# Mutating an antibody Fv against elongation factor Tu domain 2

The target is domain 2 of elongation factor Tu from Anaerocolumna aminovalerica: MGIFNIFSKKEDISELGKYAFEMQIDDIFSLIPTGVVLVGIIRKGKIHTNSDIMIIDKNGKILHKKIVSAMEQFYKPVSFAKKGQAVAIKLDNITKEEINIGNYIVIE

The starting Fv, numbered sequentially along each chain: VH: QVQLQQSGGGSVKPGGSLKLSCSASGFDINEHIMSWVRQTPEKRLEWVASMDYDGDQAYPDTVKGRFTISRDTVKNIVYLQMSSLRSEDTAMYYCVRLFFPYLYWGQGTTVTVSS VL: DVLLTQTPLSLPVSLGEQASISCRSSQSILDSNDYPALEWYLQKPGQSPKLLIYKVENRASGVPDRFSGSGSGTDFTLKISRVEAEDLGIYYCFQGNGPFLTFGGGTKLEIK

Here is the predicted structure of the unmutated complex.
């Protein structure tokens, strides 16, 4: 029972518009010893494990640049996720306090 | 602000049917896996149905063919249609949203199957 | 598929005692993050289950540090260093695998 189909192709991802990938961060979880898991629904594009990503605020200000270290869907590791899918994205070497719900993950 | 409000429980004789409802607010059910988990009188938690983004369904063998998960994405409601009910189906039924890394649970709805 | 066996089924304690609950899986559990997707839930009387621990050892927001999770492979443990009255209820370990949700049999923590 995988989740591989896209439902959200009608959704305007945001006024940001210039990115190939966009996901708003809906929730943030800490991992021991370091790192975070960022959860959201992909509104535009696709993402892979090891993708270079930026975290930006609502105004497009770049807050962080990171590499996706792992991804998970429905308690299974995945290497790929795309528009219309919820995904949990793991980032290393960053704390929950450095990110806010409502920030965006984007790829140029 | 996320809420799962359940209804539709009650008492029924063996062989009977019930349809449970789970009204969601604060999120779109079609963007998550929605599941039903029941808690038996012995306090065991048992998974009974899941529905993914595409509307694809999964069930354990214990209820397959008797239970059907469905949804109304306009009203944002998840259903569990239960048929051919048995005394073993007596339980508190929870609507559950799968949201990594944890499950978000509704308040529960009691189903009693007895003669 | 995976079965989770909790022991003990009932755990009577005095307030202030340490409590330890075991969860054993029938198969080794691993994920891409090098941590099993094993969670612990507490159901207090009259409530729905609430998350305590995710990914074996990570406390959920608001969970006191007297709760700790540990384990690897097939053997996992939840410890409560000093039991308080608010800790009473039924503890469940849990593992997800795609659409399949697996729960341990539960451990009732109650006053002796």
């Amino acid at each position: 029972m995988g989740i591989f189909n896209i439902f959200s192709k009608k959704e305007d991802i945001s006024e940001l518009g210039k990115y190939a990938f966009e996901m708003q961060i809906d929730d943030i979880f800490s991992l021991i010893p370091t790192g975070v898991v960022l959860v959201g629904i992909i509104r535009k594009g696709k993402i892979h494990t090891n993708s270079d990503i930026m975290i930006i605020d609502k105004n497009g200000k770049i807050l962080h640049k990171k590499i996706v270290s792992a991804m998970e869907q429905f308690y299974k590791p995945v290497s790929f996720a795309k528009k219309g899918q919820a995904v949990a994205i793991k980032l290393d070497n960053i704390t929950k306090e450095e990110i806010n719900i409502g920030n965006y993950i984007v790829i140029e | 602000q996320v809420q799962l409000q359940q209804s539709g429980g009650g008492s029924v004789k063996p062989g009977g049917s019930l349809k449970l409802s789970c009204s969601a607010s604060g999120f779109d059910i079609n963007e998550h896996i929605m599941s039903w988990v029941r808690q038996t009188p012995e306090k065991r938690l048992e998974w009974v149905a899941s529905m993914d983004y595409d509307g694809d369904q999964a069930y354990p063998d214990t209820v397959k063919g008797r239970f059907t998960i469905s949804r109304d994405t306009v009203k944002n409601i998840v259903y569990l249609q239960m048929s051919s009910l048995r005394s073993e189906d007596t339980a508190m039924y929870y609507c559950v949203r799968l949201f990594f890394p944890y499950l978000y649970w509704g308040q529960g709805t009691t189903v009693t199957v007895s003669s | 598929d995976v079965l989770l066996t909790q022991t003990p089924l009932s755990l009577p304690v005095s307030l202030g005692e340490q409590a330890s609950i075991s969860c054993r899986s029938s198969q080794s559990i691993l994920d891409s993050n090098d941590y099993p997707a094993l969670e612990w839930y507490l159901q207090k009387p009259g409530q729905s289950p609430k998350l305590l621990i995710y990914k074996v050892e990570n406390r959920a927001s608001g969970v006191p540090d007297r709760f700790s999770g540990s384990g690897s492979g097939t053997d996992f443990t939840l410890k409560i260093s000093r039991v308080e009255a608010e800790d009473l209820g039924i503890y469940y370990c849990f593992q997800g695998n795609g659409p399949f949700l697996t729960f341990g049999g539960g451990t009732k923590l109650e006053i002796k």

Every structure and outcome described here is computed rather than measured.

## Heavy-chain His32Thr, light-chain Ser32Tyr and Asn97Asp

What do these three mutations do together? The design scores level with the starting Fv, which remains the parent.

Light-chain Tyr32 reaches target Ala70, Met71, Glu72, Pro77 and Lys90, where serine only grazed Pro77. The other two positions stay peripheral. Heavy-chain Glu31, however, loses its salt bridge to target Arg43, which may offset the gain.

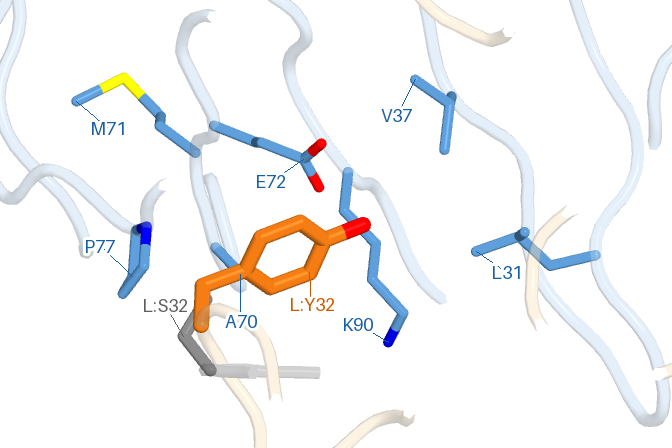
Light-chain Ser32Tyr near target Ala70, Met71 and Glu72, with the old side chain gray, the new one orange and target residues blue. Here and below, any dashes link polar atoms that lie close in one sampled model; the text counts only contacts that most of the models share.

## Heavy-chain Gln57Glu, Phe100Tyr and Pro101Asp

How does a more polar heavy chain fare? The modelled interface deteriorates sharply, leaving no reliable binding pose.

In the parent, heavy-chain Phe100 rests against target Val37, Val39, Glu72 and Ala88, Pro101 meets target Phe29, and Gln57 has no lasting contact. Replacing a rigid proline with a charge beside an aromatic ring could be costly, but the mutations are not separated.

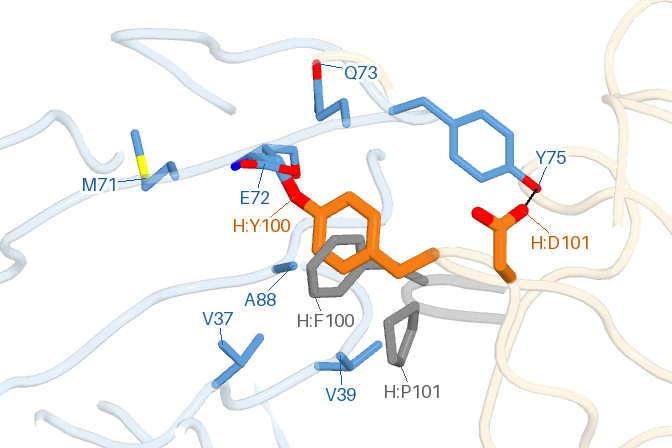
Heavy-chain Phe100Tyr and Pro101Asp with target Val37, Val39 and Glu72.

## Heavy-chain Asp52Thr

Does removing this CDR-H2 charge matter? The mutation is predicted to be tolerated, without advantage, and the parent stays. Neither side chain consistently touches the target, which probably explains the indifference.

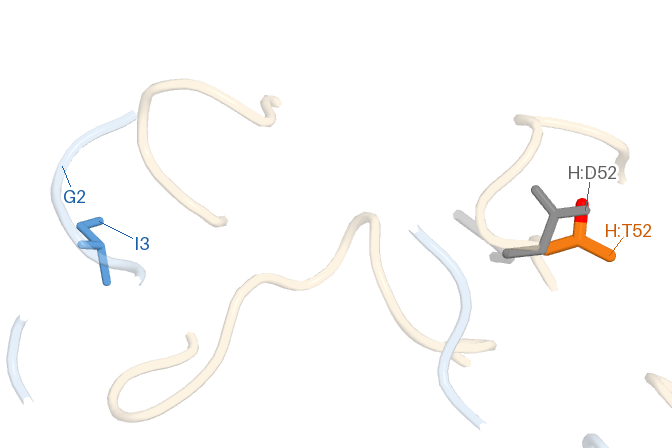
Heavy-chain Asp52Thr with target Gly2 and Ile3.

## Light-chain Asn58Leu

What happens with leucine in this CDR-L2 position? It is expected to reduce affinity greatly, and the complex can no longer be modelled with confidence.

Light-chain Asn58 lies against target Leu31 and Ile32 and hydrogen-bonds to the Ile32 backbone. Leucine might seem suited to such greasy neighbours, but its side chain cannot hydrogen-bond, suggesting that the amide anchors this target loop.

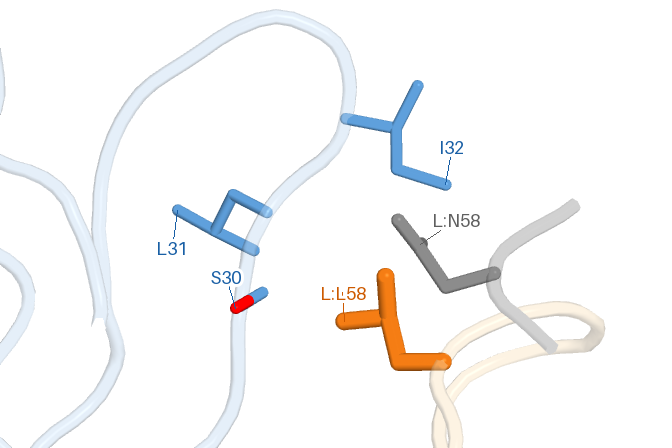
Light-chain Asn58Leu with target Ser30, Leu31 and Ile32.

## Light-chain Tyr35Phe and Ala37Asn

What comes of moving polarity around within CDR-L1? The modelled interface improves, and this design becomes the parent.

Light-chain Tyr35 had no stable contact, whereas Phe35 settles against target Leu31, Val37, Ala70, Met71 and Glu72. Without a hydroxyl, the ring may be easier to bury. Light-chain Asn37 keeps alanine's contact with target Tyr75 and adds a hydrogen bond to its backbone, while light-chain Asp34 gains a salt bridge to target Lys90. Either mutation, or both, could be responsible.

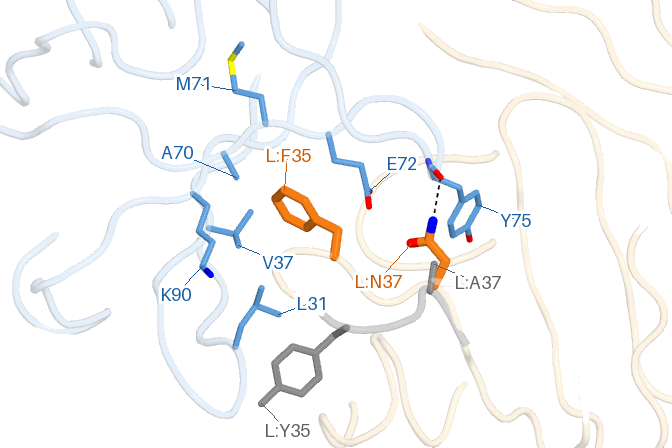
Light-chain Tyr35Phe and Ala37Asn with target Val37, Glu72 and Tyr75, the old binder overlaid on the new pose.

## Light-chain Leu101Phe

What does a larger side chain do here in CDR-L3? It scores far below the parent and is dropped.

Neither residue engages the target steadily, though heavy-chain Leu103 loses touch with target Tyr75. The ring may disturb neighbouring loops in this parent, but the contacts hardly explain so large a decline.

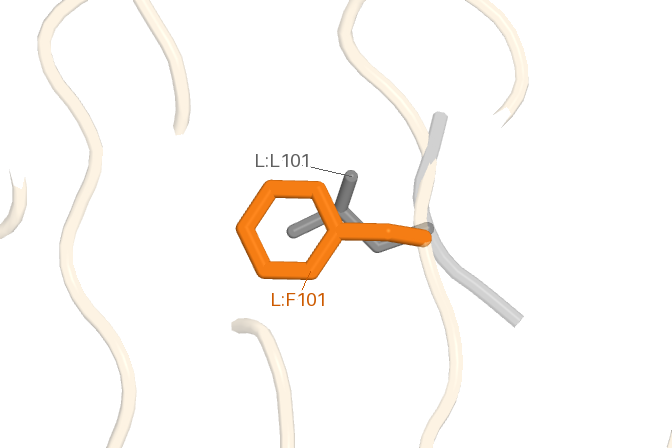
Light-chain Leu101Phe, with no target residue near enough to draw.

## Heavy-chain Leu98Met, light-chain Phe35Leu and Asn97Gly

How do methionine, leucine and glycine fare in these places? Together they are predicted to be damaging, so the parent is kept.

Heavy-chain Met98 touches target Phe74 as well as Tyr75, and light-chain position 97 remains marginal. Light-chain Leu35 loses the whole patch that phenylalanine covered, and neighbouring Asp34 pulls back from target Ala70. Losing the broad ring is a plausible cause, although it is not tested alone.

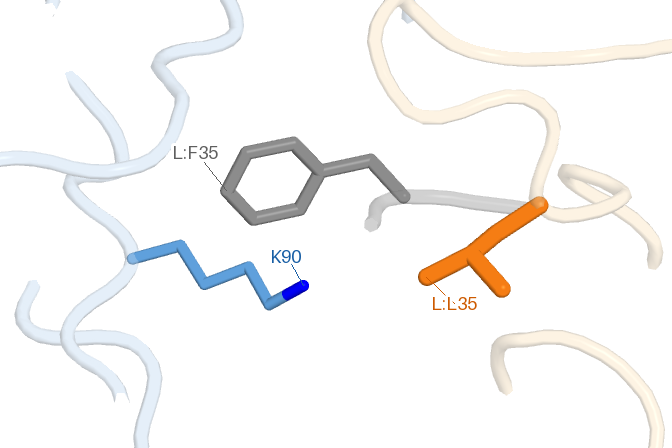
Light-chain Phe35Leu with target Lys90, the old binder overlaid on the new pose.

## Heavy-chain Tyr53Trp

Does ring size matter in CDR-H2? Tryptophan is expected to reduce affinity and is not kept.

Both rings lean on target Phe74, so the extra bulk finds no new partner, while light-chain Asp34 loses close contact with target Ala70 and Lys90. The local contacts offer no clear explanation.

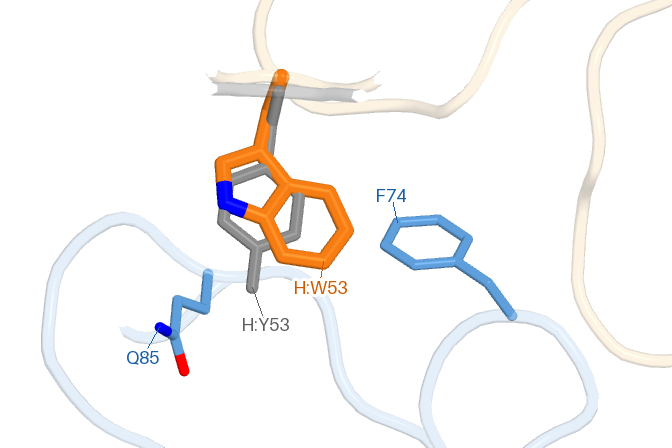
Heavy-chain Tyr53Trp with target Phe74 and Gln85.

## Heavy-chain Phe100Glu and light-chain Phe35Leu

What follows when two phenylalanines are replaced? The modelled interface deteriorates severely, and the parent stands.

Heavy-chain Glu100 leaves target Phe29, Val37, Val39 and Ala88. It hydrogen-bonds to the backbone of target Tyr75 but sits near the like charge of Glu72. Light-chain Leu35 touches only target Lys90, whose salt bridge with light-chain Asp34 disappears. Lost hydrophobic contact and charge repulsion probably both contribute.

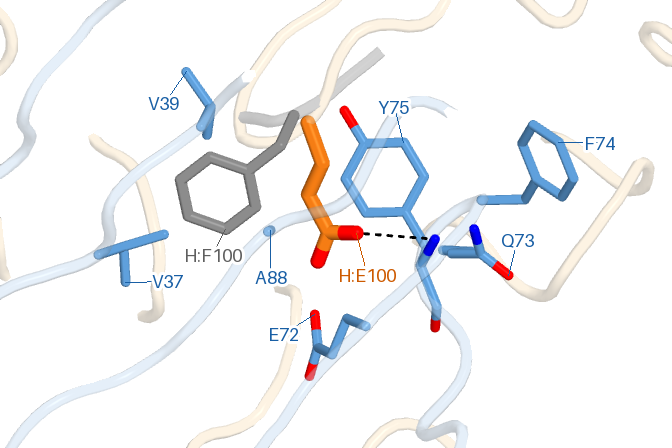
Heavy-chain Phe100Glu with target Val37, Val39, Glu72 and Tyr75.

## Heavy-chain Phe100Ile and light-chain Tyr54Ser

What if two aromatics give way to smaller, uncharged residues? The pair scores below the parent and is discarded.

Heavy-chain Ile100 merely brushes target Val39 and Ala86, apparently too short to cover phenylalanine's patch. Light-chain framework position 54 makes only faint contact before and after, and light-chain Asn37 loses its bond to target Tyr75. Hydrophobicity alone seems insufficient at heavy-chain position 100, though the serine may share the blame.

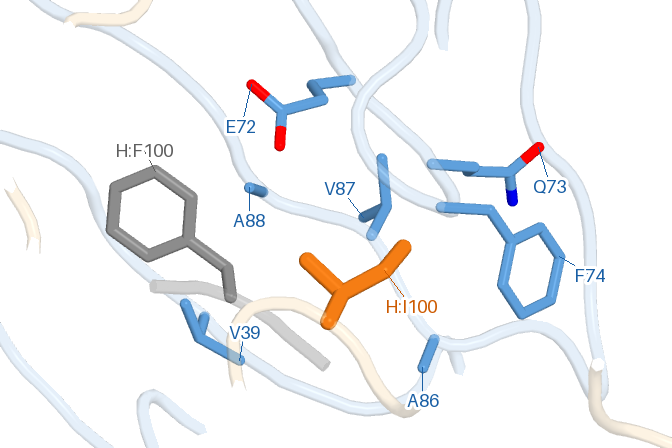
Heavy-chain Phe100Ile with target Val39, Ala86 and Ala88.

## Heavy-chain Ile33Gly and Phe99Ile

What is the effect of trimming CDR-H1 and CDR-H3? Predicted affinity is about unchanged, and the parent stays.

Heavy-chain Ile99 preserves the contact with target Val39. Gly33 nearly lets go of target Phe74, but heavy-chain Asp52 now meets that ring. New hydrogen bonds from the heavy chain to target Gln73 and Ala86 may balance the lost salt bridge between light-chain Asp34 and target Lys90.

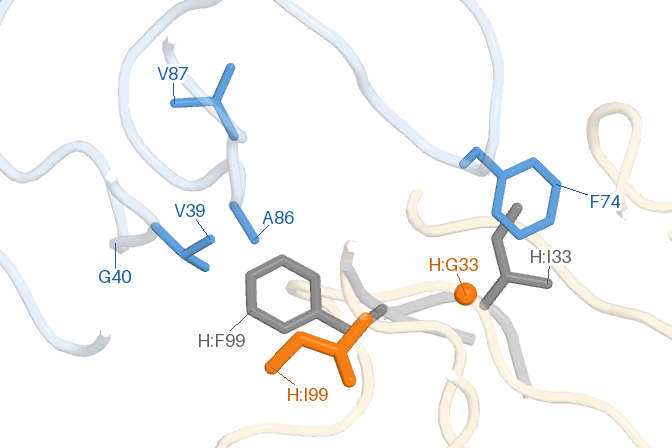
Heavy-chain Phe99Ile and Ile33Gly with target Val39 and Phe74.

## Heavy-chain Phe99Tyr and Phe100Tyr, light-chain Leu101Phe

How do two hydroxyls and an extra ring combine? They are predicted to be advantageous, and all three carry forward into a new parent.

Heavy-chain Tyr99 keeps target Val39, extends to Gly40 and Ala86, and hydrogen-bonds to Asp26. Tyr100 retains phenylalanine's contacts. Light-chain Phe101 now meets target Phe74 and Tyr75, which leucine did not.

Light-chain Leu101Phe scored far below its parent when alone, so its effect seems to depend on its surroundings. Heavy-chain Phe100Tyr also looks different in this company than in the second trial. No single mutation can claim the gain.

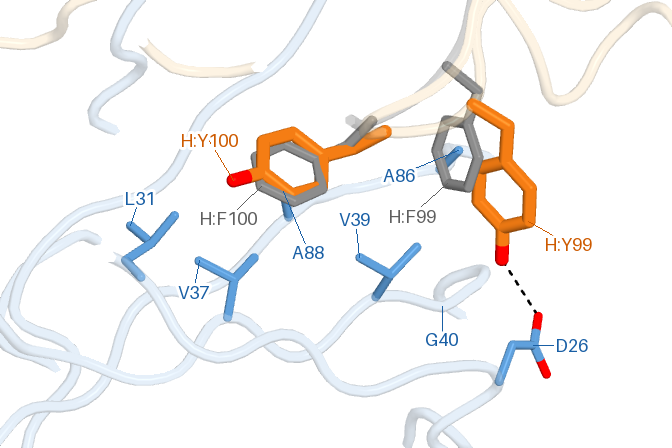
Heavy-chain Phe100Tyr and Phe99Tyr with target Asp26, Val37 and Val39.

## Heavy-chain Leu98Tyr

What does tyrosine do at the base of CDR-H3? It is expected to enhance affinity, and this design becomes the parent.

Like leucine, heavy-chain Tyr98 nestles against target Phe74 and Tyr75, but it also hydrogen-bonds to Glu72. As the only mutation, it earns the credit. The likely reason is that its ring suits the aromatic neighbours while its hydroxyl reaches the carboxylate.

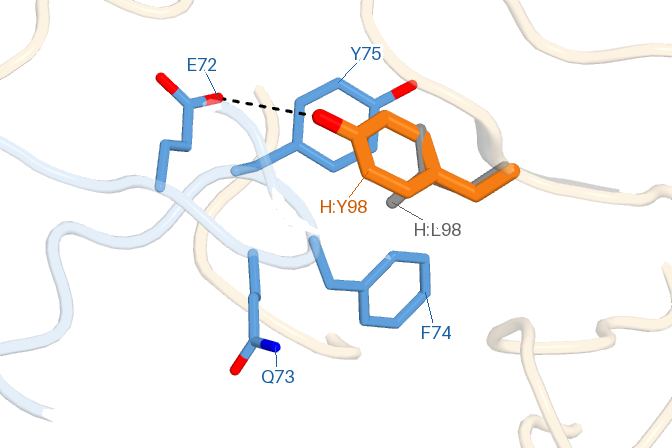
Heavy-chain Leu98Tyr with target Glu72, Phe74 and Tyr75.

## Heavy-chain Tyr100Met, light-chain Gly96Glu and Pro99Val

How does the design respond to changes in both CDR3 loops? The modelled interface deteriorates, and none is kept.

Heavy-chain Met100 holds the hydrophobic patch but loses target Glu72. Light-chain Glu96 forms a salt bridge with target Lys76, out of glycine's reach. Light-chain Val99 gives up proline's faint contact with target Phe74, and adjacent Gly98 loses its backbone hydrogen bond to that residue. Replacing glycine and proline may reshape the loop at a cost the salt bridge cannot repay.

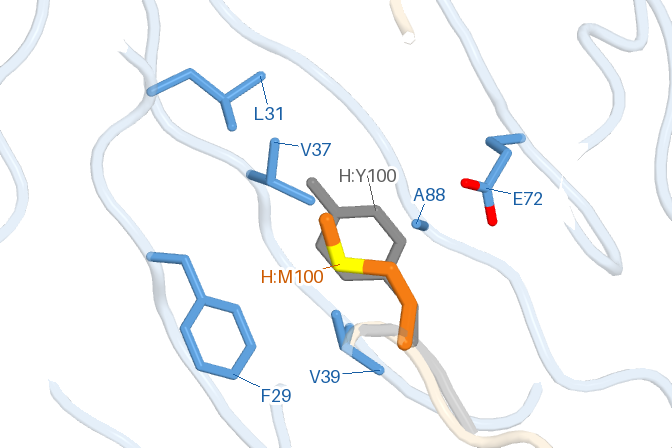
Heavy-chain Tyr100Met with target Phe29, Val39 and Glu72.

## Heavy-chain His32Tyr and Tyr99Trp, light-chain Phe94Tyr

What do three larger aromatics bring? The combination scores far below the parent and is set aside.

Heavy-chain Tyr32 firms up contact with target Ile41. Trp99 also reaches Ile41 but loses tyrosine's hydrogen bond to target Asp26. Light-chain Tyr94 stays against target Tyr75, while light-chain Phe101 leaves it and heavy-chain Tyr53 loses its bond to target Gln73. Added bulk may displace useful interactions.

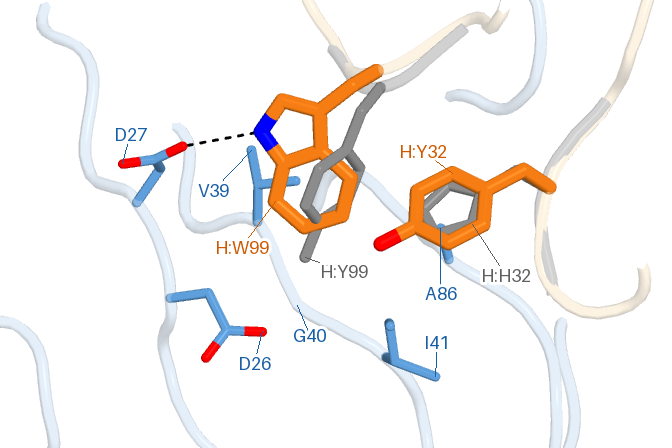
Heavy-chain Tyr99Trp and His32Tyr with target Asp26, Val39 and Ile41.

## Light-chain Tyr54Leu and Gly98Asn

How do a framework leucine and a CDR-L3 asparagine fare? They are predicted to be tolerated but no better, leaving the parent in place.

Light-chain Leu54 sits against target Leu31, which tyrosine only skimmed. Asn98 gives up glycine's backbone hydrogen bond to target Phe74, and light-chain Asn37 loses close contact with target Tyr75. Gains and losses may cancel.

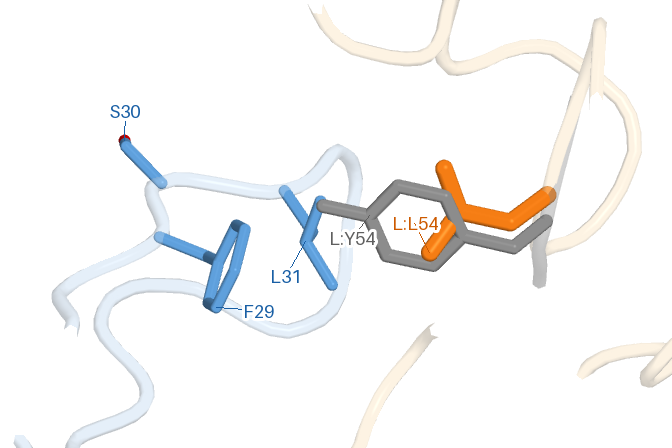
Light-chain Tyr54Leu with target Phe29, Ser30 and Leu31.

## Heavy-chain Pro101Tyr

What happens when tyrosine replaces the CDR-H3 proline? It is expected to reduce affinity sharply, so proline stays.

Heavy-chain Tyr101 keeps target Phe29 and adds Leu31, and new hydrogen bonds form elsewhere to target Phe74 and Tyr75. Yet heavy-chain Tyr53 loses its bond to target Gln73, and Tyr99 leaves target Gly40. Proline may hold the loop in shape, which would also fit the trial containing Pro101Asp.

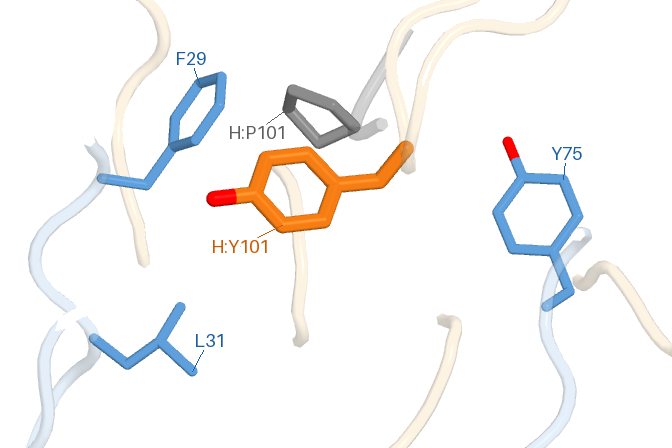
Heavy-chain Pro101Tyr with target Phe29, Leu31 and Tyr75.

## Heavy-chain Glu31Ser and Tyr53Trp, light-chain Asn58Lys

What results from changing three loops at once? The set is predicted to be severely damaging, and no dependable pose emerges.

In the parent, heavy-chain Glu31 forms a salt bridge with target Arg43, heavy-chain Tyr53 hydrogen-bonds to target Gln73 and Ala86, and light-chain Asn58 bonds to target Ile32. All three anchors are altered. Their shares are unknown, but the last two positions also fared poorly when mutated alone.

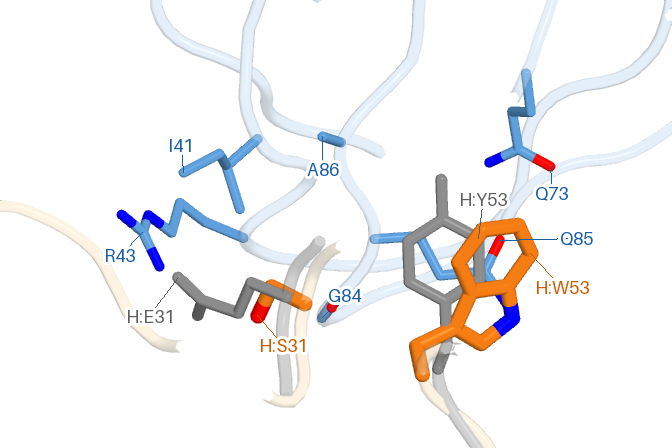
Heavy-chain Tyr53Trp and Glu31Ser with target Arg43, Gln73 and Ala86, the variant overlaid on the parent's pose.

## The resulting design

The best design is the parent from the thirteenth trial, carrying heavy-chain Leu98Tyr, Phe99Tyr and Phe100Tyr with light-chain Tyr35Phe, Ala37Asn and Leu101Phe. It scores far above the starting Fv, with a confidently modelled interface.

Its sequence is: VH: QVQLQQSGGGSVKPGGSLKLSCSASGFDINEHIMSWVRQTPEKRLEWVASMDYDGDQAYPDTVKGRFTISRDTVKNIVYLQMSSLRSEDTAMYYCVRYYYPYLYWGQGTTVTVSS VL: DVLLTQTPLSLPVSLGEQASISCRSSQSILDSNDFPNLEWYLQKPGQSPKLLIYKVENRASGVPDRFSGSGSGTDFTLKISRVEAEDLGIYYCFQGNGPFFTFGGGTKLEIK

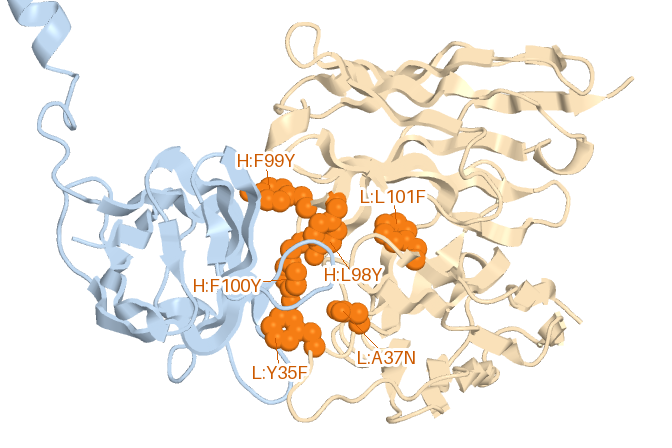
The final complex, with the target pale blue, the binder pale orange and the mutated side chains as orange spheres.

## What this target wants

The predictions favor an aromatic CDR-H3. Heavy-chain position 100 suits phenylalanine or tyrosine over target Phe29, Val37, Val39 and Ala88. Tyrosines at heavy-chain 98 and 99 combine ring contact with hydrogen bonds to target Glu72 and Asp26, and heavy-chain 101 is best left as proline.

On the light chain, they favor Phe35 near target Ala70 and Glu72, with Asn37 bonding to the backbone of target Tyr75. Light-chain Phe101 fits against target Phe74 and Tyr75, but is supported only alongside the heavy-chain tyrosines at 99 and 100.

They also favor keeping the polar anchors: light-chain Asn58 at target Ile32, heavy-chain Tyr53 at target Gln73 and Ala86, and probably heavy-chain Glu31 at target Arg43.

The models argue against tryptophan at heavy-chain 53. On evidence from combined mutations, they also discourage acidic or aliphatic residues at heavy-chain 100, tryptophan at heavy-chain 99 and leucine at light-chain 35. Extra contact is not predicted to help reliably when existing anchors or loop shape are put at risk.